Client: The target is a DUF2505 domain-containing protein from Mycobacterium: MSRSFDVLTESPASVEQIHAAFGREDYWLARIAAGAAETTLDSLDADADGTVIVRTTQRLGRQILPGPVAKFVPGEVKIVQTETWRPDGQRQVRGRVSVSASGGLGSGHAETWLAPTNGSGSQLRAVLQV

The starting antibody Fv, with its heavy chain (HC) and light chain (LC) each numbered sequentially, is: VH: EVQLQQSGAEIVRSGASVKLSCAASGFGLIILGMHWVKQRPEQGLEWIGWIIPQLGVTAYAPKFQGKATMTADTSSNTAYLQLSRLTSEDTAVYFCNGIVYVPGVGLQNYWGQGTTLTVSS VL: DVLMTQTPLSLPVSLGDQASISCRSSQSLLDSNGNTYLEWYLQKPGQSPKLLIYKVSNRASGVPDRFSGSGSGTDFTLKISRVEAEDLGVYYCFQNTGDLGTFGGGTKLEIK

A model of the two together, with the target as the first chain:
């Protein structure tokens, strides 16, 4: 079992600006539109305490699936992804990304952190867990 | 960076068995499928079979039926290839090829680095 | 078993040339849902194979647009519009439209 930071991304936007964007539906719709096809926004729930829970479903139709999977899993494979972002003390937002695949094909998760940089910007870190 | 890591080179006597591994270390949240591929020196790629780890469903090329056994441990994201009653014809490099869903990235096709198996008499 | 026949076995080229590699199957690779699971791989010397093209004509992530795949039924082609040194190696077609996968015999792309 190992744990590491696999992705580090910086932004000139502050943690507050990015966290505020997470509460907006138009942010997620734009993010989905920029990504792979066949993804829908299932729900977005933003609490007064700053917690955001967003759920998306990506459909891996038979056209996209590898041949073995398409043969033995009837219908399309759906990947349901839930992102939870919660303020974690001052100036930091802790995230968790959970995924599950339909047809009994498995699940997983990752932990993420949105934190300030030395300047006025922010950085996003992610750890994939096995 | 995360990739498929295969077990190290093996030198094994004729008639024995060996179990090779292929692990998605550091990522690989969902392995949708895994192929195993053999390549003897100066020869092409030869398909052994595939496994869907979460379902345990397999298919083998006829040549490898009874020779190869594919299994997986989904809790460790590791696939295994066991080869039995080894002969000199089993001397080859063995690759794993995984179809992996990675959160934030999507569906990826990864290959392991290959494991060299040498069967001695 | 579906047999996959690649031609040519060796394809000598000059850098900048167009290259064309053929793959023919012993039976149609069109499944009942209209899909064809035909892939192209490149194996450079001393390396693992890498996916270039999936489902006949779709380039894998990071594959340059000088690579293109085409074909249907039993006849498939990989084209490289302008060969570069990094393209040298052995190309394999692979099918898994049925239960069993099959590689072609390979085509070595090499400098004339």
């Amino acid at each position: 079992m190992s744990r590491s930071f696999d992705v580090l991304t910086e932004s000139p936007a502050s943690v507050e600006q990015i966290h505020a964007a997470f509460g907006r539906e138009d942010y997620w719709l734009a993010r989905i539109a920029a990504g792979a096809a066949e993804t829908t926004l299932d729900s977005l729930d933003a609490d007064a305490d700053g917690t955001v829970i967003v759920r998306t479903t990506q459909r891996l139709g038979r056209q996209i699936l590898p041949g073995p999977v398409a043969k033995f899993v009837p219908g399309e494979v759906k990947i349901v992804q839930t992102e939870t972002w919660r303020p974690d003390g001052q100036r930091q937002v802790r995230g968790r990304v959970s995924v599950s695949a339909s047809g009994g094909l498995g699940s997983g998760h990752a932990e993420t952190w949105l934190a300030p940089t030395n300047g006025s910007g922010s950085q996003l870190r992610a750890v994939l867990q096995v | 960076e995360v990739q498929l890591q295969q077990s190290g080179a093996e030198i094994v006597r004729s008639g024995a068995s060996v179990k090779l591994s292929c692990a998605a270390s550091g990522f690989g949240l969902i392995i949708l499928g895994m192929h195993w591929v053999k390549q003897r020196p100066e020869q092409g790629l030869e398909w052994i079979g595939w496994i869907i780890p979460q379902l345990g469903v397999t298919a083998y090329a006829p040549k490898f039926q009874g020779k190869a056994t594919m299994t997986a441990d989904t809790s460790s994201n590791t696939a295994y290839l066991q080869l039995s009653r080894l002969t000199s014809e089993d001397t080859a490099v063995y690759f794993c090829n995984g179809i992996v869903y990675v959160p934030g990235v999507g569906l990826q096709n990864y290959w392991g680095q290959g494991t060299t198996l040498t069967v001695s008499s | 078993d579906v047999l996959m026949t690649q031609t040519p076995l060796s394809l000598p080229v000059s850098l900048g040339d167009q290259a064309s590699i053929s793959c023919r199957s012993s039976q149609s690779l069109l499944d009942s849902n209209g899909n064809t699971y035909l892939e192209w791989y490149l194996q450079k010397p001393g390396q693992s194979p890498k996916l270039l093209i999936y489902k006949v004509s779709n380039r894998a992530s990071g594959v340059p647009d000088r690579f293109s795949g085409s074909g249907s039924g039993t006849d498939f082609t990989l084209k490289i519009s302008r060969v570069e040194a990094e393209d040298l190696g052995v190309y394999y077609c692979f099918q898994n439209t049925g239960d069993l996968g099959t590689f072609g015999g390979g085509t070595k792309l090499e400098i004339k």

Consultant: All structures and mutation effects here come from computer predictions, not measurements.

Client: What does HC Y101L do?

Consultant: It is a predicted loss. In CDR-H3, Tyr101 hydrogen-bonds to target Gln58 and lies against Ile79 and Val99. Leucine leaves the complex without a reliable pose, so I can only infer that it is too short to replace the ring. The starting design remains the reference.

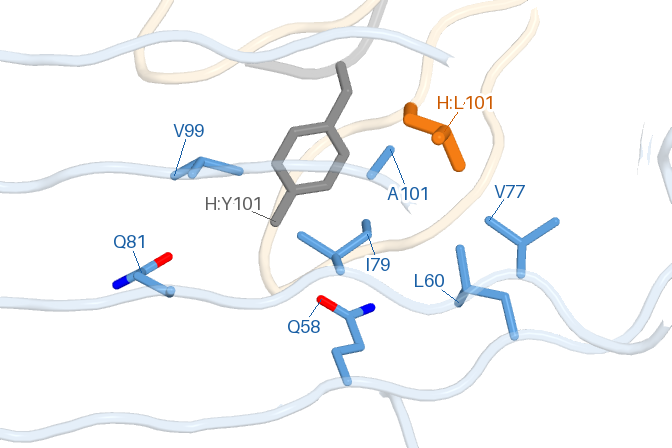
HC Y101L near target Gln58, Ile79 and Val99, with the old side chain gray, the new one orange and target residues blue. In every panel, a dashed line is a polar contact in that particular model; the text follows the consensus of the predictions, so the two can differ.

Client: And HC V57T, in CDR-H2?

Consultant: That underperforms in silico and is dropped. Val57 touches target Phe72. Threonine is similar in size but trades a methyl for a hydroxyl, which may suit an aromatic neighbour poorly. Its placement is too uncertain to confirm that.

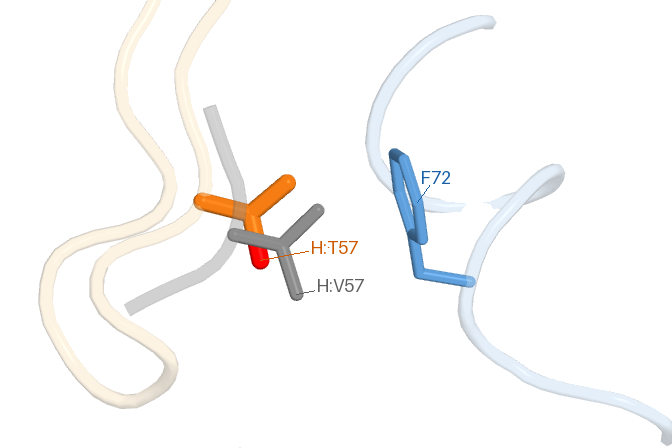
HC V57T beside target Phe72.

Client: How does HC I99F fare?

Consultant: It is more likely to bind, by the model, and becomes the reference. Both side chains at this CDR-H3 position rest on target Pro66. Aromatic rings often stack well against proline, so a better fit to the same partner is a plausible cause.

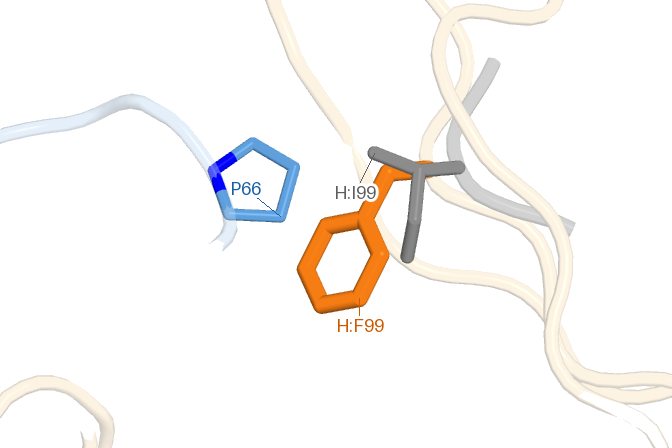
HC I99F beside target Pro66.

Client: What about HC Q54N?

Consultant: This is a predicted gain, and it carries forward. In CDR-H2, Gln54 lies against target Leu105 and Gly106. Asparagine keeps those contacts and adds a hydrogen bond to the Leu105 backbone, while HC Leu55 picks up target Gly104. The shorter amide seems better placed for this loop.

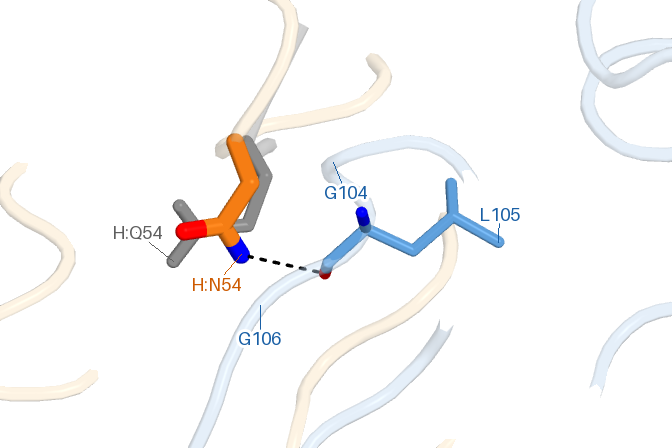
HC Q54N with target Gly104, Leu105 and Gly106.

Client: Suppose we combine HC L55G with LC Y37W/Y54D?

Consultant: The design is far inferior by the score, so the reference stands. Glycine gives up Leu55's contacts with target Gly104 and Leu105. LC Tyr37 sits against target Pro66, Gly67 and Ala70, whereas tryptophan only grazes Leu65 and Gly67. In the LC framework, aspartate loses Tyr54's contact with target Ile64. HC Asn54 also shifts its hydrogen bond from target Leu105 to Gly104. Lost hydrophobic packing probably matters, but no single mutation can be blamed.

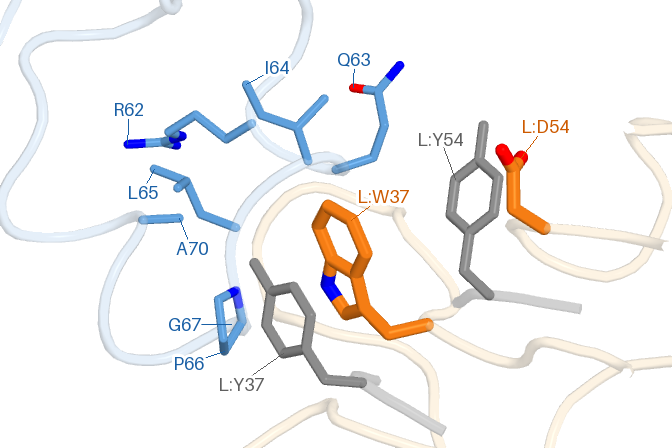
LC Y37W/Y54D near target Ile64, Leu65, Pro66, Gly67 and Ala70.

Client: How about HC I52R?

Consultant: It brings a large predicted loss and is discarded. Ile52, in CDR-H2, nestles against Pro68, Val69 and Phe72 on a target helix. The arginine design has no dependable pose, but a charged group is presumably unwelcome on so nonpolar a patch.

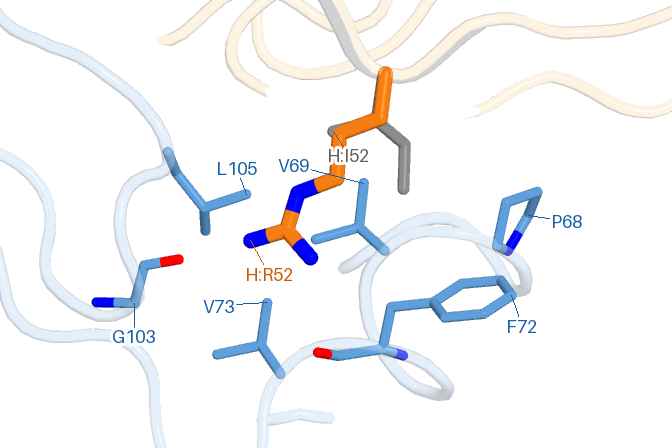
HC I52R laid onto the reference's pose, near target Pro68, Val69 and Phe72.

Client: What happens with LC Y37F?

Consultant: The prediction is essentially unchanged, and we keep tyrosine. In CDR-L1, phenylalanine retains target Gly67 and Ala70 but lets go of Pro66. Meanwhile, HC Leu55 gains contact with target Phe72 as HC Trp50 loses it. The hydroxyl appears dispensable.

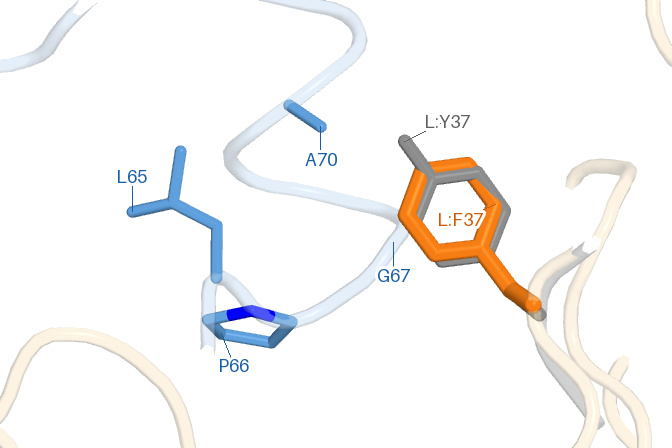
LC Y37F with target Pro66, Gly67 and Ala70.

Client: And LC Y37L?

Consultant: It ties with the reference in silico and is not adopted. Leucine merely brushes target Gly67, giving up most of tyrosine's packing at no evident cost. This suggests that the ring contributes little, even though it touches the target.

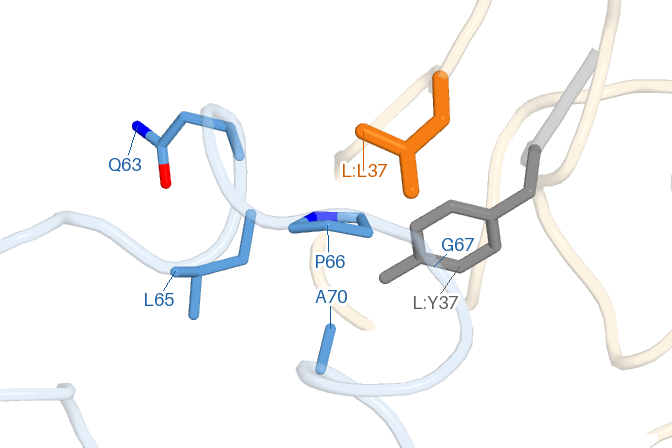
LC Y37L near target Pro66, Gly67 and Ala70.

Client: What does HC G28M do, in CDR-H1?

Consultant: By the model, it is about as likely to bind, so glycine stays. Gly28 makes a backbone-to-backbone hydrogen bond with target His109. Methionine instead spreads over target Val97, Ser98, Val99, His109, Ala110 and Leu128, and the LC Gly98 backbone gains a hydrogen bond to target Lys71. However, HC Ile30 loses target Ser100, and HC Pro103 loses Val99. These changes may cancel out.

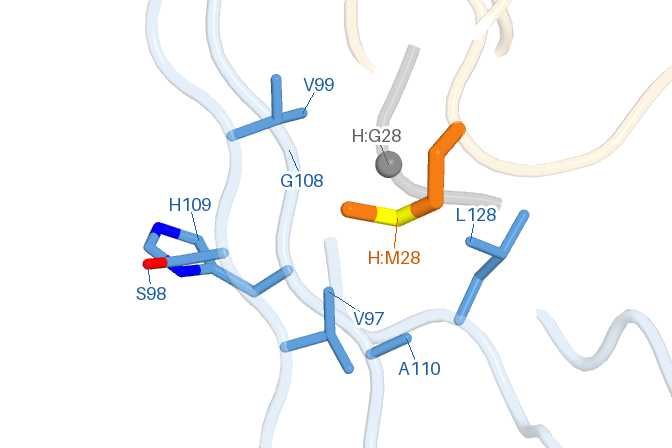
HC G28M with target Val97, Val99, His109 and Leu128.

Client: And HC L107W, in CDR-H3?

Consultant: It underperforms badly in silico, and leucine is retained. Leu107 lightly touches target Ile64, Leu65 and Pro66, while tryptophan settles against Ile64 alone. Elsewhere, HC Tyr101 gains target Val99, but HC Phe27 loses Ala126 and HC Asn54 loses Gly106. The bulky ring may nudge the antibody out of position, though the contacts do not fully explain so large a drop.

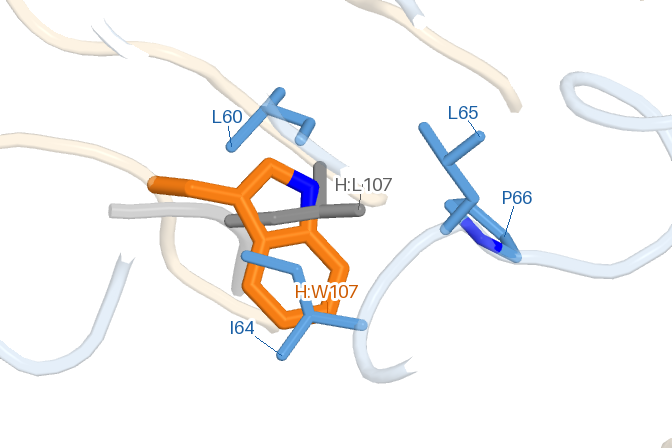
HC L107W near target Ile64, Leu65 and Pro66.

Client: How does LC N35L compare?

Consultant: It is superior by the score and becomes the reference. Asn35, in CDR-L1, has no stable contact with the target. Leucine reaches target Arg62, whose long side chain offers nonpolar surface despite its charged tip. LC Lys55 also gains a hydrogen bond to the target's Leu65 backbone. Together these may outweigh the lost contact between HC Ile30 and target Ser100.

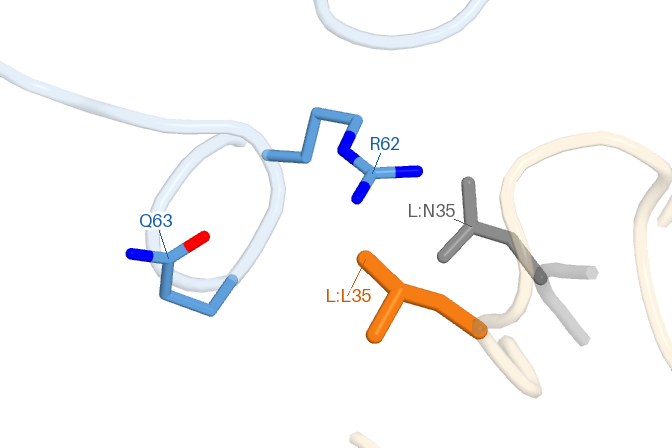
LC N35L near target Arg62 and Gln63.

Client: What about HC I52E?

Consultant: The model makes it less likely to bind, so isoleucine stays. Glutamate abandons target Pro68, Val69 and Phe72 for Leu105, which HC Leu32 then no longer touches. Since arginine also fares poorly, this patch seems to prefer a hydrophobic partner to either charge.

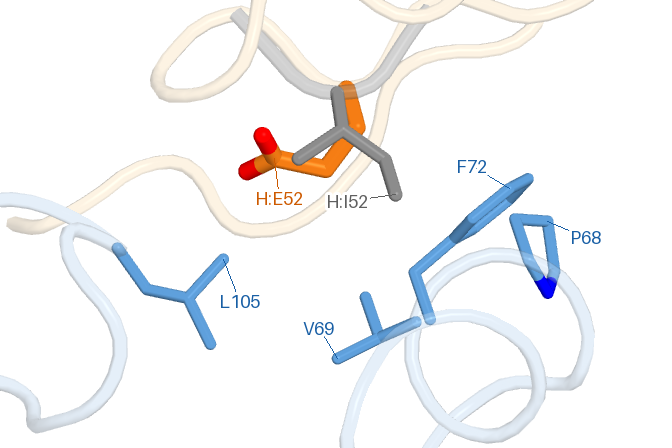
HC I52E with target Pro68, Val69, Phe72 and Leu105.

Client: What comes of HC L32F/G104D with LC N96D?

Consultant: That design outperforms the reference in silico and replaces it. In CDR-H1, Leu32 touches only target Leu105, whereas phenylalanine also reaches Leu60, Leu65, Val77, Ile79 and Ala101, a largely hydrophobic pocket. HC Gly104 just skims target Gln81. Aspartate hydrogen-bonds to it and forms a salt bridge with target Arg31, although it sits near the like-charged Glu83. In CDR-L3, Asp96 keeps Asn96's backbone hydrogen bond to target Lys71, and HC Tyr101 gains target Leu60. Both the packing and the salt bridge could help, but their shares cannot be separated.

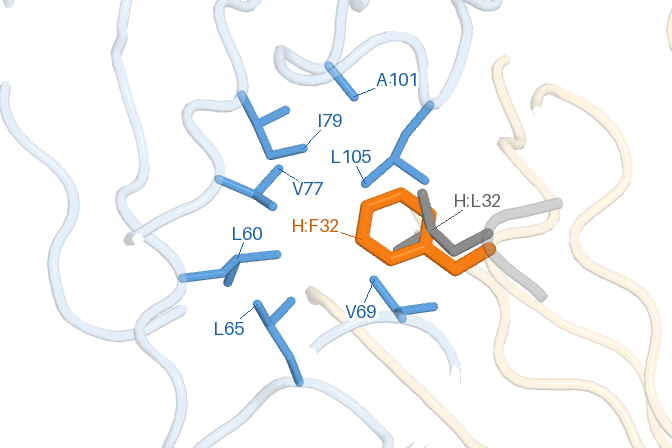
HC L32F with target Leu60, Leu65, Val77, Ile79, Ala101 and Leu105.

Client: And LC D31T?

Consultant: It makes no real predicted difference and is left out. Neither side chain at this CDR-L1 position holds a lasting contact with the target, which probably explains why removing the charge matters so little.

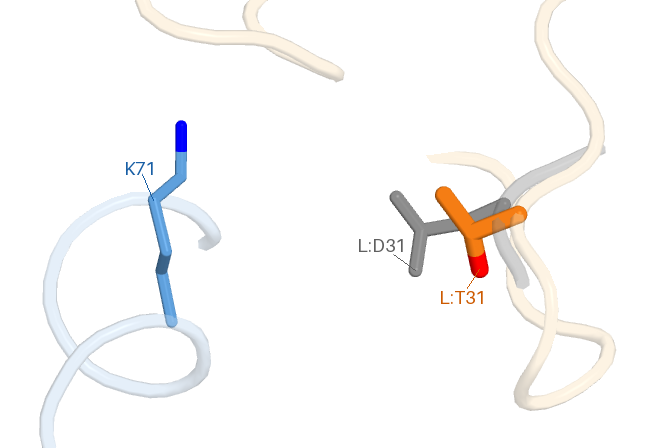
LC D31T shown with target Lys71.

Client: How does HC Y101F do?

Consultant: It is level with the reference by the score, so tyrosine stays. Phenylalanine loses the hydrogen bond to target Gln58 and the contact with Leu60, but still lies against Ile79 and Val99. HC Phe27 also gains target Thr112. Given the earlier loss with leucine, the ring appears more important than the hydroxyl.

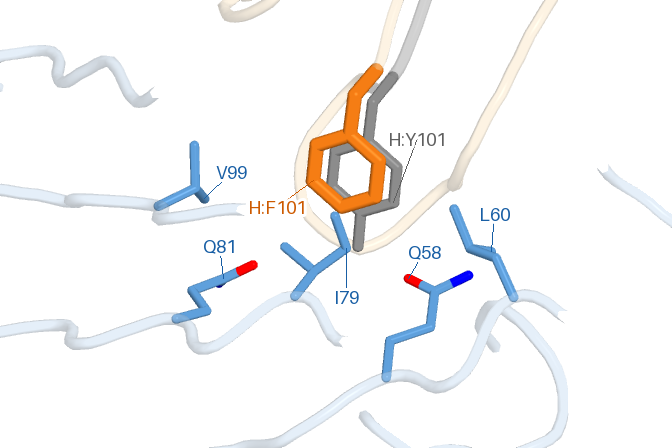
HC Y101F with target Gln58, Leu60, Ile79 and Val99.

Client: What about HC N54Y/F99G/G106H?

Consultant: The predicted loss is large, and the design is set aside. Tyr54 still touches target Leu105 and Gly106 but lacks asparagine's hydrogen bond, and Gly99 gives up target Pro66. In CDR-H3, His106 rests on target Ala36, where glycine only grazes Ala36 and Gln58. Target Leu60 also exchanges HC Tyr101 for HC Leu107. Undoing two earlier gains is a plausible cause, though none of these mutations is tested alone.

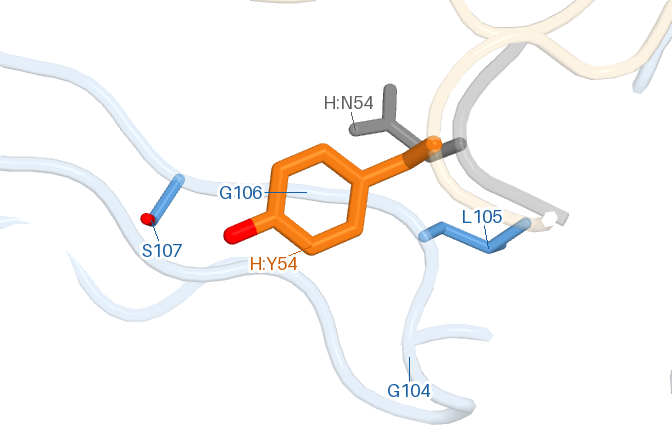
HC N54Y near target Gly104, Leu105 and Gly106.

Client: Which design is best overall?

Consultant: The one carrying HC L32F/Q54N/I99F/G104D and LC N35L/N96D. It has a confidently modelled interface and is far more likely to bind than the start, by the model: VH: EVQLQQSGAEIVRSGASVKLSCAASGFGLIIFGMHWVKQRPEQGLEWIGWIIPNLGVTAYAPKFQGKATMTADTSSNTAYLQLSRLTSEDTAVYFCNGFVYVPDVGLQNYWGQGTTLTVSS VL: DVLMTQTPLSLPVSLGDQASISCRSSQSLLDSNGLTYLEWYLQKPGQSPKLLIYKVSNRASGVPDRFSGSGSGTDFTLKISRVEAEDLGVYYCFQDTGDLGTFGGGTKLEIK

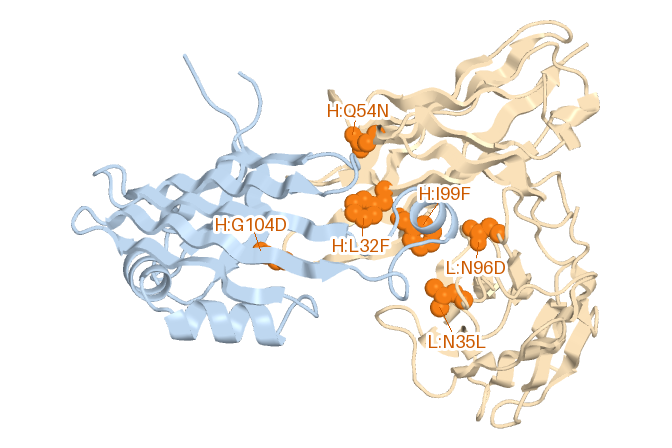
The final complex, with the target pale blue, the binder pale orange and side chains that differ from the start as orange spheres.

Client: So what does this target want from a binder?

Consultant: The predictions favor hydrophobic packing, mostly from HC, with a few well-placed polar groups. They favor aromatic rings at HC 99, against target Pro66, and HC 101, against Ile79 and Val99. HC Ile52 and Val57 supply nonpolar cover around target Phe72, HC Asn54 offers a short amide to the Leu105 backbone, and LC Leu35 meets Arg62. HC Phe32 in the hydrophobic pocket and HC Asp104 beside target Arg31 are supported only as a set with LC Asp96.

LC 31 and 37 look tolerant, and extra contacts at HC 28 bring no predicted benefit. The predictions argue against charge at HC 52, threonine at HC 57, leucine at HC 101 and tryptophan at HC 107. Less certainly, they also disfavor reducing HC Leu55 or Phe99 to glycine.